# Side-chain choices in a minibinder for a bacterial acyl-CoA thioesterase

The surface that this 88-residue helical binder covers on a bacterial acyl-CoA thioesterase is made of helices, a strand and nearby loops. Much of it consists of small or nonpolar side chains, with some charged ones among them.

Target sequence: MWATDAASKALGMEIEDVGPGSARVSMRVREDMVNGWDICHGGLIATLADSTFAVACNSHGGVTVASGFQIDFLEPARLGDVLVAEAREVVLRGRSGIYDVTVRRGDTVIAEFRGRSRTVKETS

Starting binder: SREREEAVRLLEAVARGDVAALARYFDLASIYSGREILEAVLDTLREAKRRGEDVSLLAFVADMAVAQRGPEYPDLQDEYFDVLESPN

The two are predicted to dock like this:
């Protein structure tokens, strides 16, 4: 599913690791992702973070969606950067979860994301 | 509205994998928001899925839009879930 979907192909996102409540996804910043100053659009960084969050929160089976999130951009990402997003489960209680995603270029934190999840269909 | 029509145009290009259109869509949505834009996203997602297209980019757009508008639009959140579970 993930390996053939349009999002992973369009953005060049690669899953590096998946575990229970966790995921790591990488993306290289291309020319079609930057503005006139060669800075990556924030919305695309948010898309990377959200897709990493989605992999992590859906790692338990069933169908889980975002019920809220926030993202803080700490440093610009530039043309040619390789961004690595790492999601981790902070808490899971019943149908509700909280996940943190950190987006890095090397050791530099580009963005911090916190997502709230709601499981809307559980595994039978 | 003119913003809805532009959003639909951009989202249709996104459904074909146009990343620059996605970036422009986020720029538009940062200024112009509300129920009408979320409706446009879900309508575009449903139509692309009906045509058998891979909707993973549109699904992330919808996921983020629904997450930010959460309680204000529970009916649209339910619609989004139904679209994702549909075989088409």
């Amino acid at each position: 599913m993930w390996a053939t979907d349009a999002a992973s192909k369009a953005l060049g996102m690669e899953i590096e690791d998946v575990g229970p409540g966790s995921a790591r996804v990488s993306m290289r910043v291309r020319e079609d992702m930057v503005n006139g100053w060669d800075i990556c659009h924030g919305g695309l960084i948010a898309t990377l973070a959200d897709s990493t969050f989605a992999v992590a929160c859906n790692s338990h089976g069933g169908v889980t969606v975002a019920s809220g999130f926030q993202i803080d951009f700490l440093e610009p990402a530039r043309l040619g950067d390789v961004l690595v997003a790492e999601a981790r489960e902070v808490v899971l209680r019943g149908r509700s979860g909280i996940y943190d995603v950190t987006v890095r270029r090397g050791d530099t934190v580009i963005a911090e994301f916190r997502g709230r999840s709601r499981t809307v269909k559980e595994t039978s | 509205s003119r913003e809805r029509e532009e959003a639909v145009r951009l989202l249709e290009a996104v459904a074909r994998g146009d990343v620059a259109a996605l970036a422009r869509y986020f720029d538009l949505a940062s200024i112009y928001s509300g129920r009408e834009i979320l409706e446009a996203v879900l309508d575009t997602l449903r139509e692309a899925k009906r045509r058998g297209e891979d909707v993973s980019l549109l699904a992330f757009v919808a996921d983020m839009a629904v997450a930010q508008r959460g309680p204000e639009y529970p009916d649209l959140q339910d619609e989004y879930f139904d679209v994702l579970e549909s075989p088409n």

All structures and effects on binding described here come from computation, not experiment. Each mutant is compared with the parent sequence, meaning the best design up to that point. Target residues are always identified as such; all others belong to the binder.

## A20K, D54L and A67F

A20 in helix 2 grazes target D32, loop residue D54 grazes target A6, and A67 in helix 4 rests on target A66, G68 and F69. Together, the substitutions are expected to reduce affinity. The mutant has no reliable pose. Phenylalanine may be too large to lie against the target strand, though the other changes could also contribute.

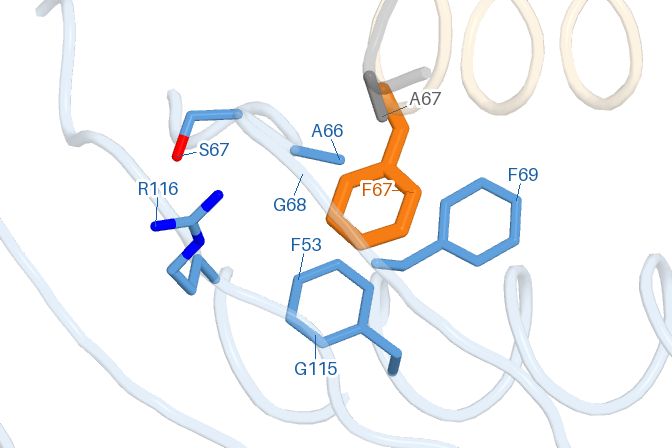
A67F is laid onto the parent's pose near target A66, G68 and F69, with the old side chain gray, the new one orange and target residues blue. Here and below, any dashes link polar atoms that lie close in one sampled model; the discussion ignores those that don't recur across predictions.

## E6R, A7V and S56D

E6 and A7 in helix 1 make no lasting target contact, while S56 in helix 4 hydrogen-bonds to the backbone of target A6. Expected affinity is essentially unchanged, and the parent sequence stays. D56 only brushes target W2, A3 and A6, suggesting that the serine's hydrogen bond is dispensable.

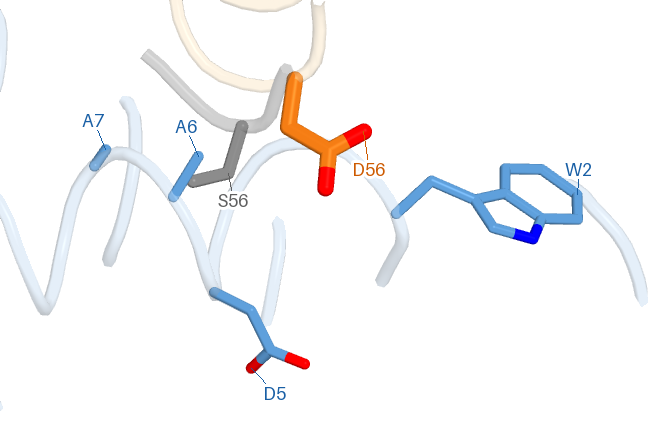
S56D is shown with target W2, D5, A6 and A7.

## A20S and F81L

A20 lightly touches target D32, as F81 in helix 5 does target V120. This pair is expected to leave affinity about the same and is not kept. S20 retains its light contact and L81 has no regular partner, consistent with both positions being peripheral.

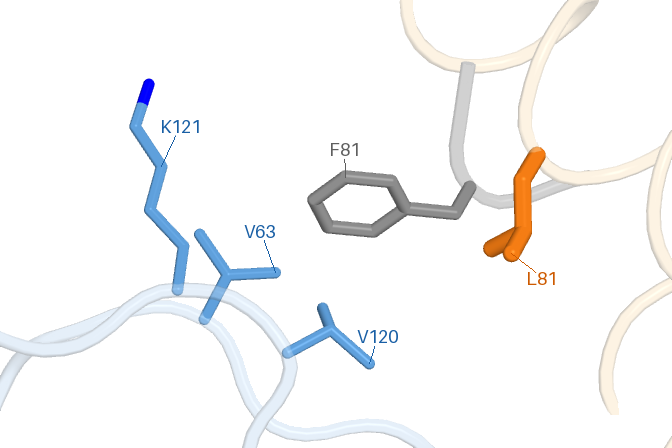
F81L appears beside target V63, V120 and K121.

## A20H and L22Y

A20 sits at the edge of target D32, and L22, also in helix 2, packs against target L44. A reduction in affinity is expected, and the complex cannot be modelled with confidence. Tyrosine's larger, polar-tipped ring may spoil the fit between the two leucines, or histidine may crowd the rim.

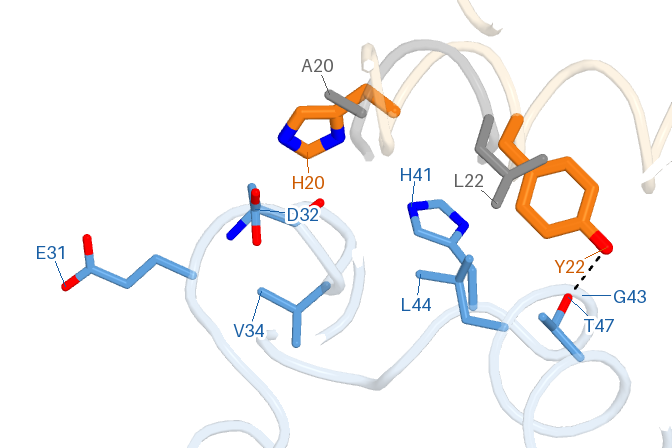
L22Y and A20H are shown near target D32, H41 and L44.

## A20L and F26G

A20 has only its glancing contact with target D32, whereas F26 in helix 2 lies over target G43. The mutant is expected to have greatly reduced affinity and lacks a dependable pose. A target glycine leaves room for a ring to approach the backbone, so removing F26 probably leaves a gap. Glycine also tends to destabilize helices.

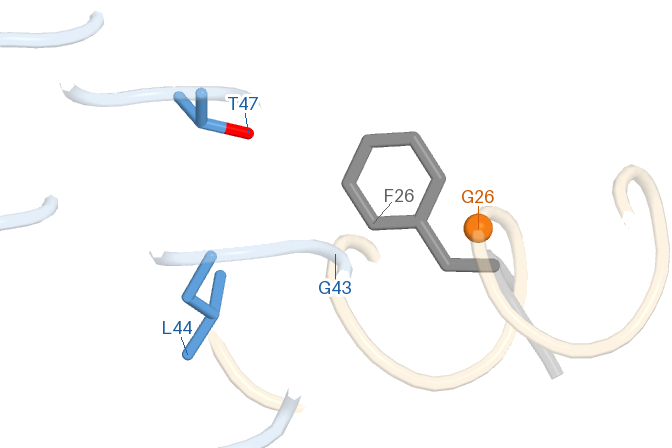
F26G is drawn with target G43, L44 and T47.

## D63G and M64L

In helix 4, D63 lies near the like-charged target D50, and M64 packs against target A46, T47, D50 and F69. Little change in affinity is expected, so the parent sequence stands. G63 makes no lasting contact, and L64 keeps target D50 and F69. Relief of repulsion may offset lost packing, or both changes may simply be mild.

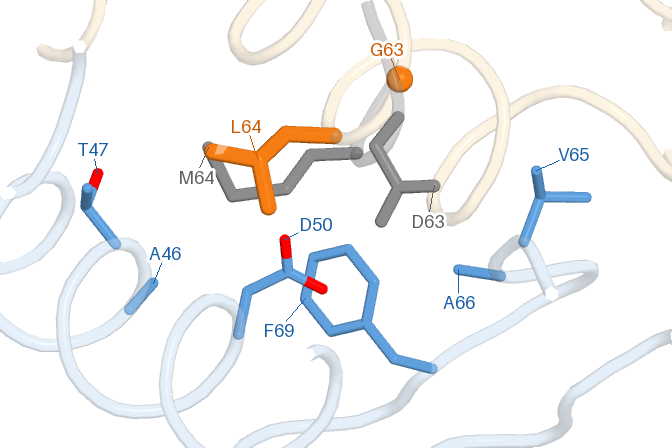
M64L and D63G are shown near target A46, T47, D50 and F69.

## L57N and F81Y

L57 in helix 4 rests on target A7, and F81 skims target V120. These substitutions are expected to reduce affinity. No trustworthy pose emerges, but asparagine is a plausible cause, since its amide would find no hydrogen-bonding partner in an alanine's methyl group.

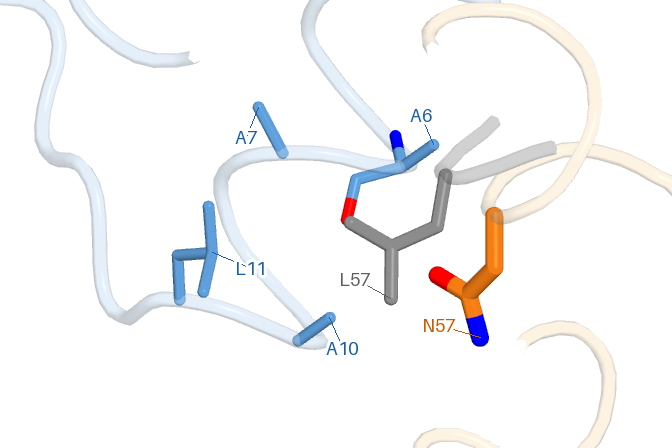
L57N appears with target A6, A7, A10 and L11.

## D27N and D54V

D27 in helix 2 just reaches target H41, and D54 just reaches target A6. Reduced affinity is expected here, with the binder's placement uncertain. Both substitutions remove a negative charge, but such faint original contacts do not explain the loss.

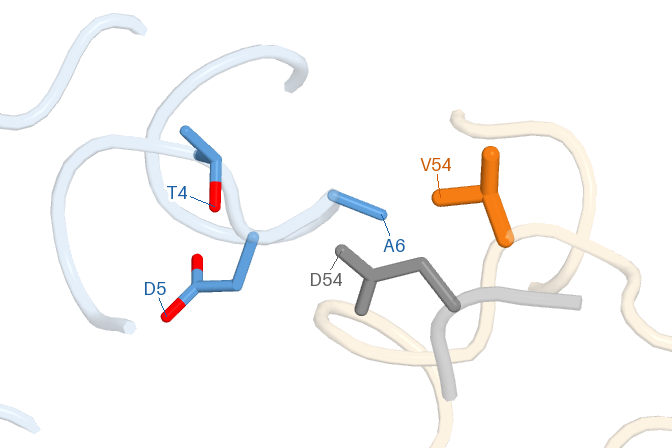
D54V is laid onto the parent's pose beside target T4, D5 and A6.

## L22I and M64S

L22 contacts target L44, while M64 spans target A46, T47, D50 and F69. The pair is expected to reduce affinity sharply and yields no credible pose. Serine is probably too short and polar to fill a space where leucine was tolerated. The altered branching at position 22 may add to the cost.

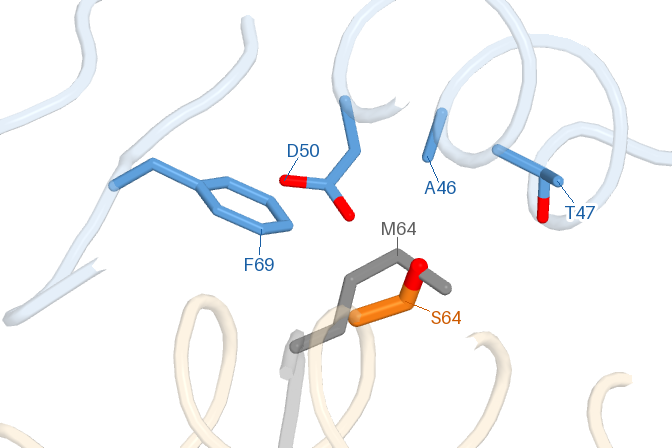
M64S is shown among target A46, T47, D50 and F69.

## S56G and E79R

S56 hydrogen-bonds to the backbone of target A6; E79 in helix 5 has no regular target partner. This mutant is expected to have enhanced affinity and becomes the parent sequence. G56 skims target W2, A3 and A6, and R79 stays out of contact. M64 loses target T47, and A67 loses target G68. Glycine may let the helices settle together differently, though the contacts offer no clear explanation and the charge reversal could matter.

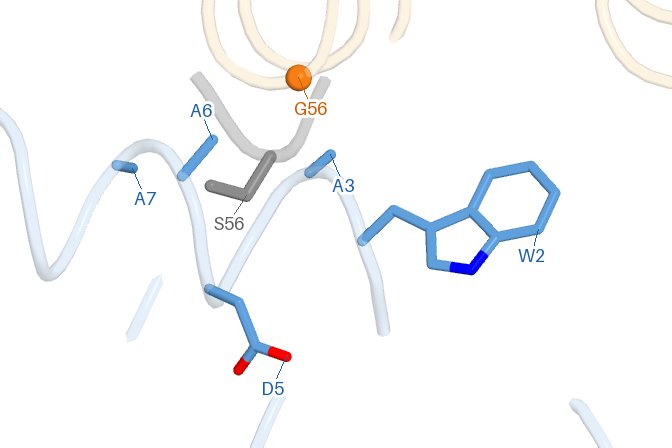
S56G is drawn with target W2, A3, A6 and A7.

## I37V and G56P

I37 in helix 3 has no lasting target contact, and G56 skims target W2, A3 and A6. Expected affinity falls steeply. V37 remains off the interface, while P56 presses on target A6. A67 gains a backbone hydrogen bond to target G68, but V19 loses target A10 and F60 loses target A3. Proline's rigid ring may shift the binder on the target helix.

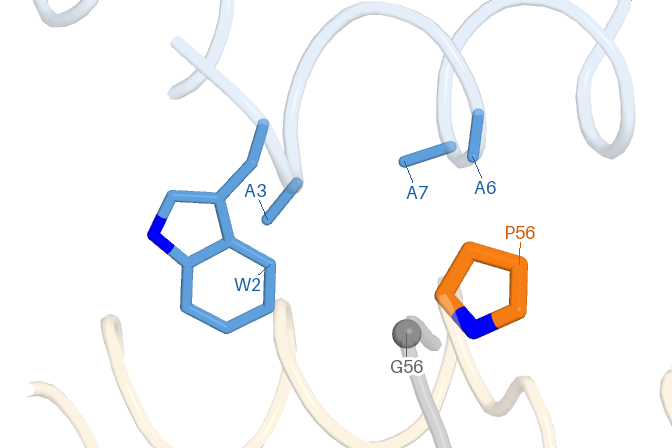
G56P appears near target W2, A3, A6 and A7.

## F60S and Q68F

In helix 4, F60 lies across target A3, A7, T47 and D50, and Q68 rests on target F69. The substitutions are expected to reduce affinity. S60 only grazes target T47, D50 and S51, and F68 finds no lasting partner. Nearby contacts rearrange, but both positions lose their packing, which probably accounts for the decline.

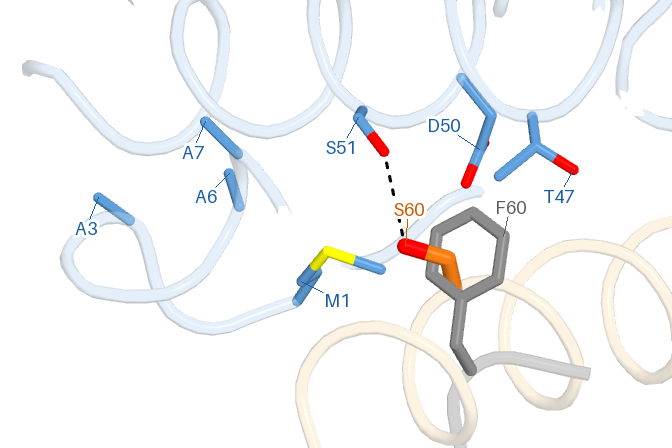
F60S is shown with target A3, A7, T47, D50 and S51.

## V19F and F60M

V19 in helix 2 nestles against target A10, L11 and D32, while F60 covers target A3, A7, T47 and D50. A large reduction in affinity is expected. F19 keeps the valine's partners, and M60 retains only target A7 and T47. A23 loses target L44 and L57 loses target A7, despite new contacts farther along the binder. The bulkier F19 may wedge the surfaces apart.

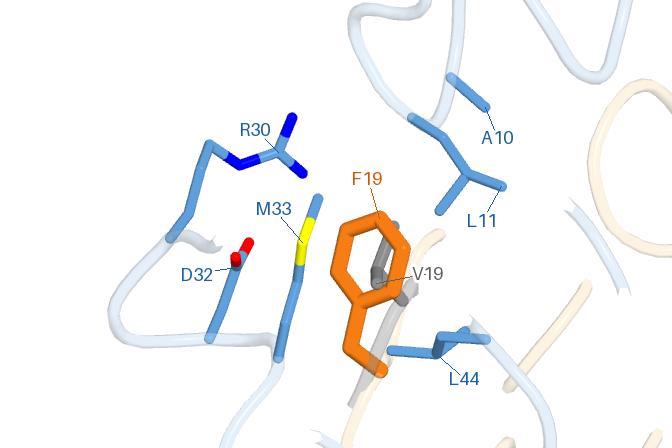
V19F is drawn among target A10, L11, D32 and L44.

## V19R, G56Y and P71S

V19 packs against target A10, L11 and D32, G56 skims target W2, A3 and A6, and P71 in helix 4 makes no regular contact. Affinity is expected to drop markedly, and no pose is convincing. Although arginine could in principle pair with target D32, both it and tyrosine probably need more room than these sites offer.

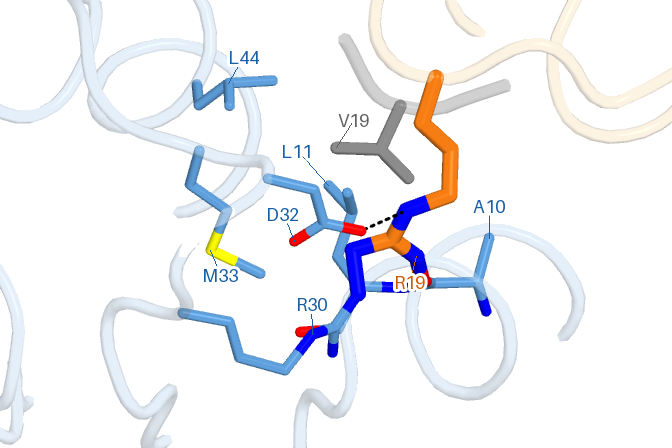
V19R is shown near target A10, L11, R30 and D32.

## E5A, R24A and G56A

E5 in helix 1 and R24 in helix 2 have no lasting target partners; G56 lightly touches target W2, A3 and A6. The three alanines are expected to reduce affinity. Only A56 engages the target, at its A6 and A7, while F60 loses target A3. As with proline, firmer packing here may displace the binder, though the lost surface charges could also matter.

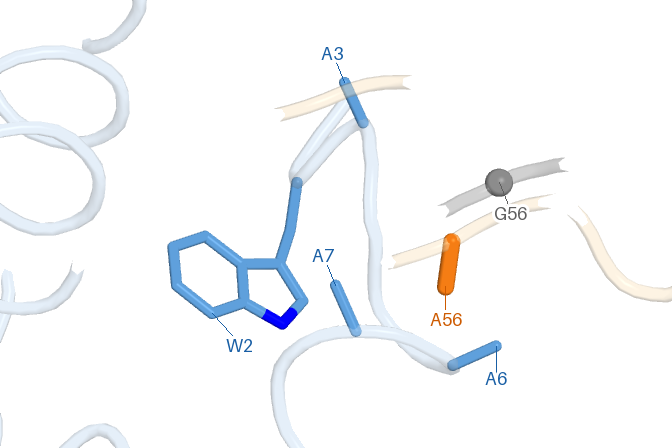
G56A appears beside target W2, A3, A6 and A7.

## G17K, A65Q and Y80A

G17 in a loop, A65 in helix 4 and Y80 in helix 5 all lack regular target contacts. The combination is expected to enhance affinity and is carried forward. The new side chains also stay off the target, yet F60 gains target T4 and M64 regains target T47. The benefit is presumably indirect and cannot be assigned to one substitution.

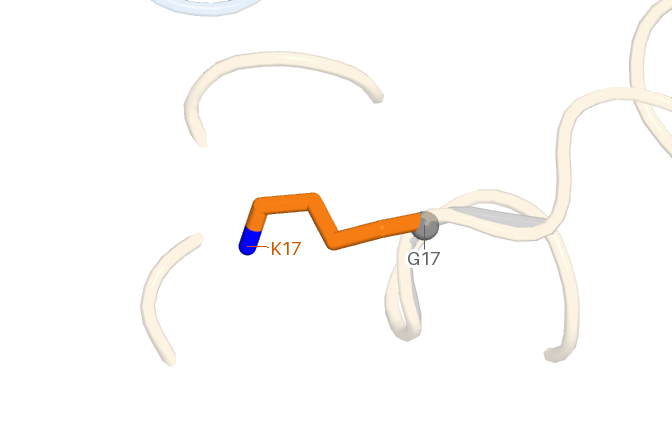
G17K is shown with no target residue close enough to be drawn.

## V19L and A67V

V19 fits against target A10, L11 and D32, and A67 against target A66 and F69. These modest enlargements are expected to reduce affinity severely. With no reliable pose, the cause is uncertain, but either site may be too snug for extra carbon atoms.

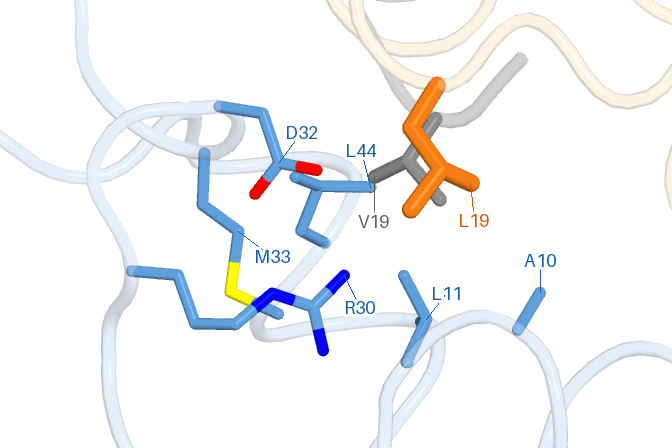
V19L is drawn with target A10, L11, D32 and M33.

## S30A and F60H

S30 in helix 2 makes no lasting contact, while F60 packs against target A3, T4, A7, T47 and D50. Enhanced affinity is expected, making this mutant the parent sequence. A30 remains off the interface. H60 keeps target A7 and hydrogen-bonds to target D50. Histidine likely suits this mixed surface by combining a flat ring with a donor for the carboxylate, although S30A may contribute.

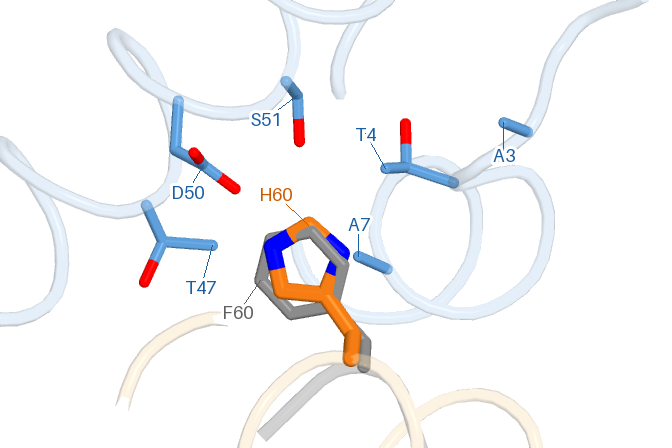
F60H is shown near target A7, T47, D50 and S51.

## V19L and Q68E

V19 contacts target A10, L11 and D32, and Q68 lies on target F69. The mutant is expected to show much lower affinity, and its pose is unresolved. Leucine again may overfill position 19, while glutamate would put a negative charge against an aromatic ring.

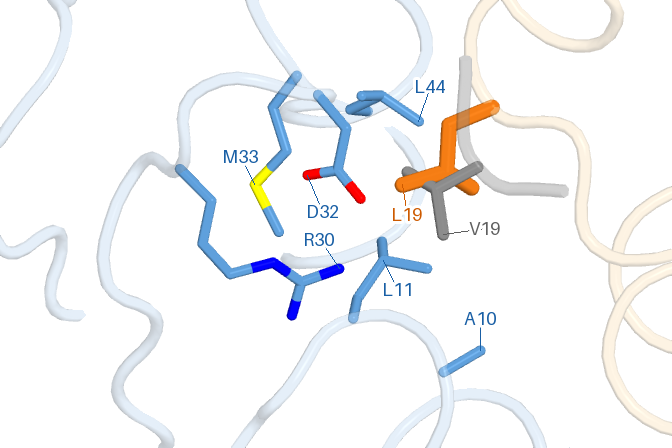
V19L appears among target A10, L11, D32 and L44.

## The final design and the target's preferences

The best design carries G17K, S30A, S56G, F60H, A65Q, E79R and Y80A. It has a confidently modelled interface and is expected to have far higher affinity than the starting binder.

Final binder: SREREEAVRLLEAVARKDVAALARYFDLAAIYSGREILEAVLDTLREAKRRGEDVGLLAHVADMQVAQRGPEYPDLQDRAFDVLESPN

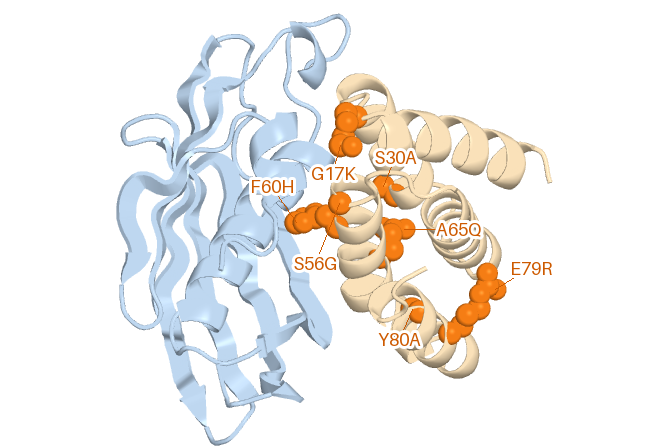
The whole final complex is shown with the target pale blue, the binder pale orange and side chains that differ from the start as orange spheres.

Helices 2 and 4 carry the interface. Because substitutions were always combined, preferences at single positions remain inferences.

On helix 2, the predictions favor a compact valine at 19 against target A10, L11 and D32, leucine at 22 on target L44, and an aromatic ring at 26 over target G43. A23 packs against target H41 and L44, and D27 hydrogen-bonds to target H41.

On helix 4, they favor glycine at 56, a nonpolar side chain at 57 against target A7 and A10, and histidine at 60 to bond with target D50. Position 64 suits methionine or leucine reaching target F69, which is also met by a small alanine at 67 and a neutral glutamine at 68.

The predictions argue against enlarging 19 or 67, stripping down 26, 60 or 64, making 57 polar, and placing proline or a bulky ring at 56. Overall, they favor close-fitting nonpolar side chains, with polar groups where the target offers a partner.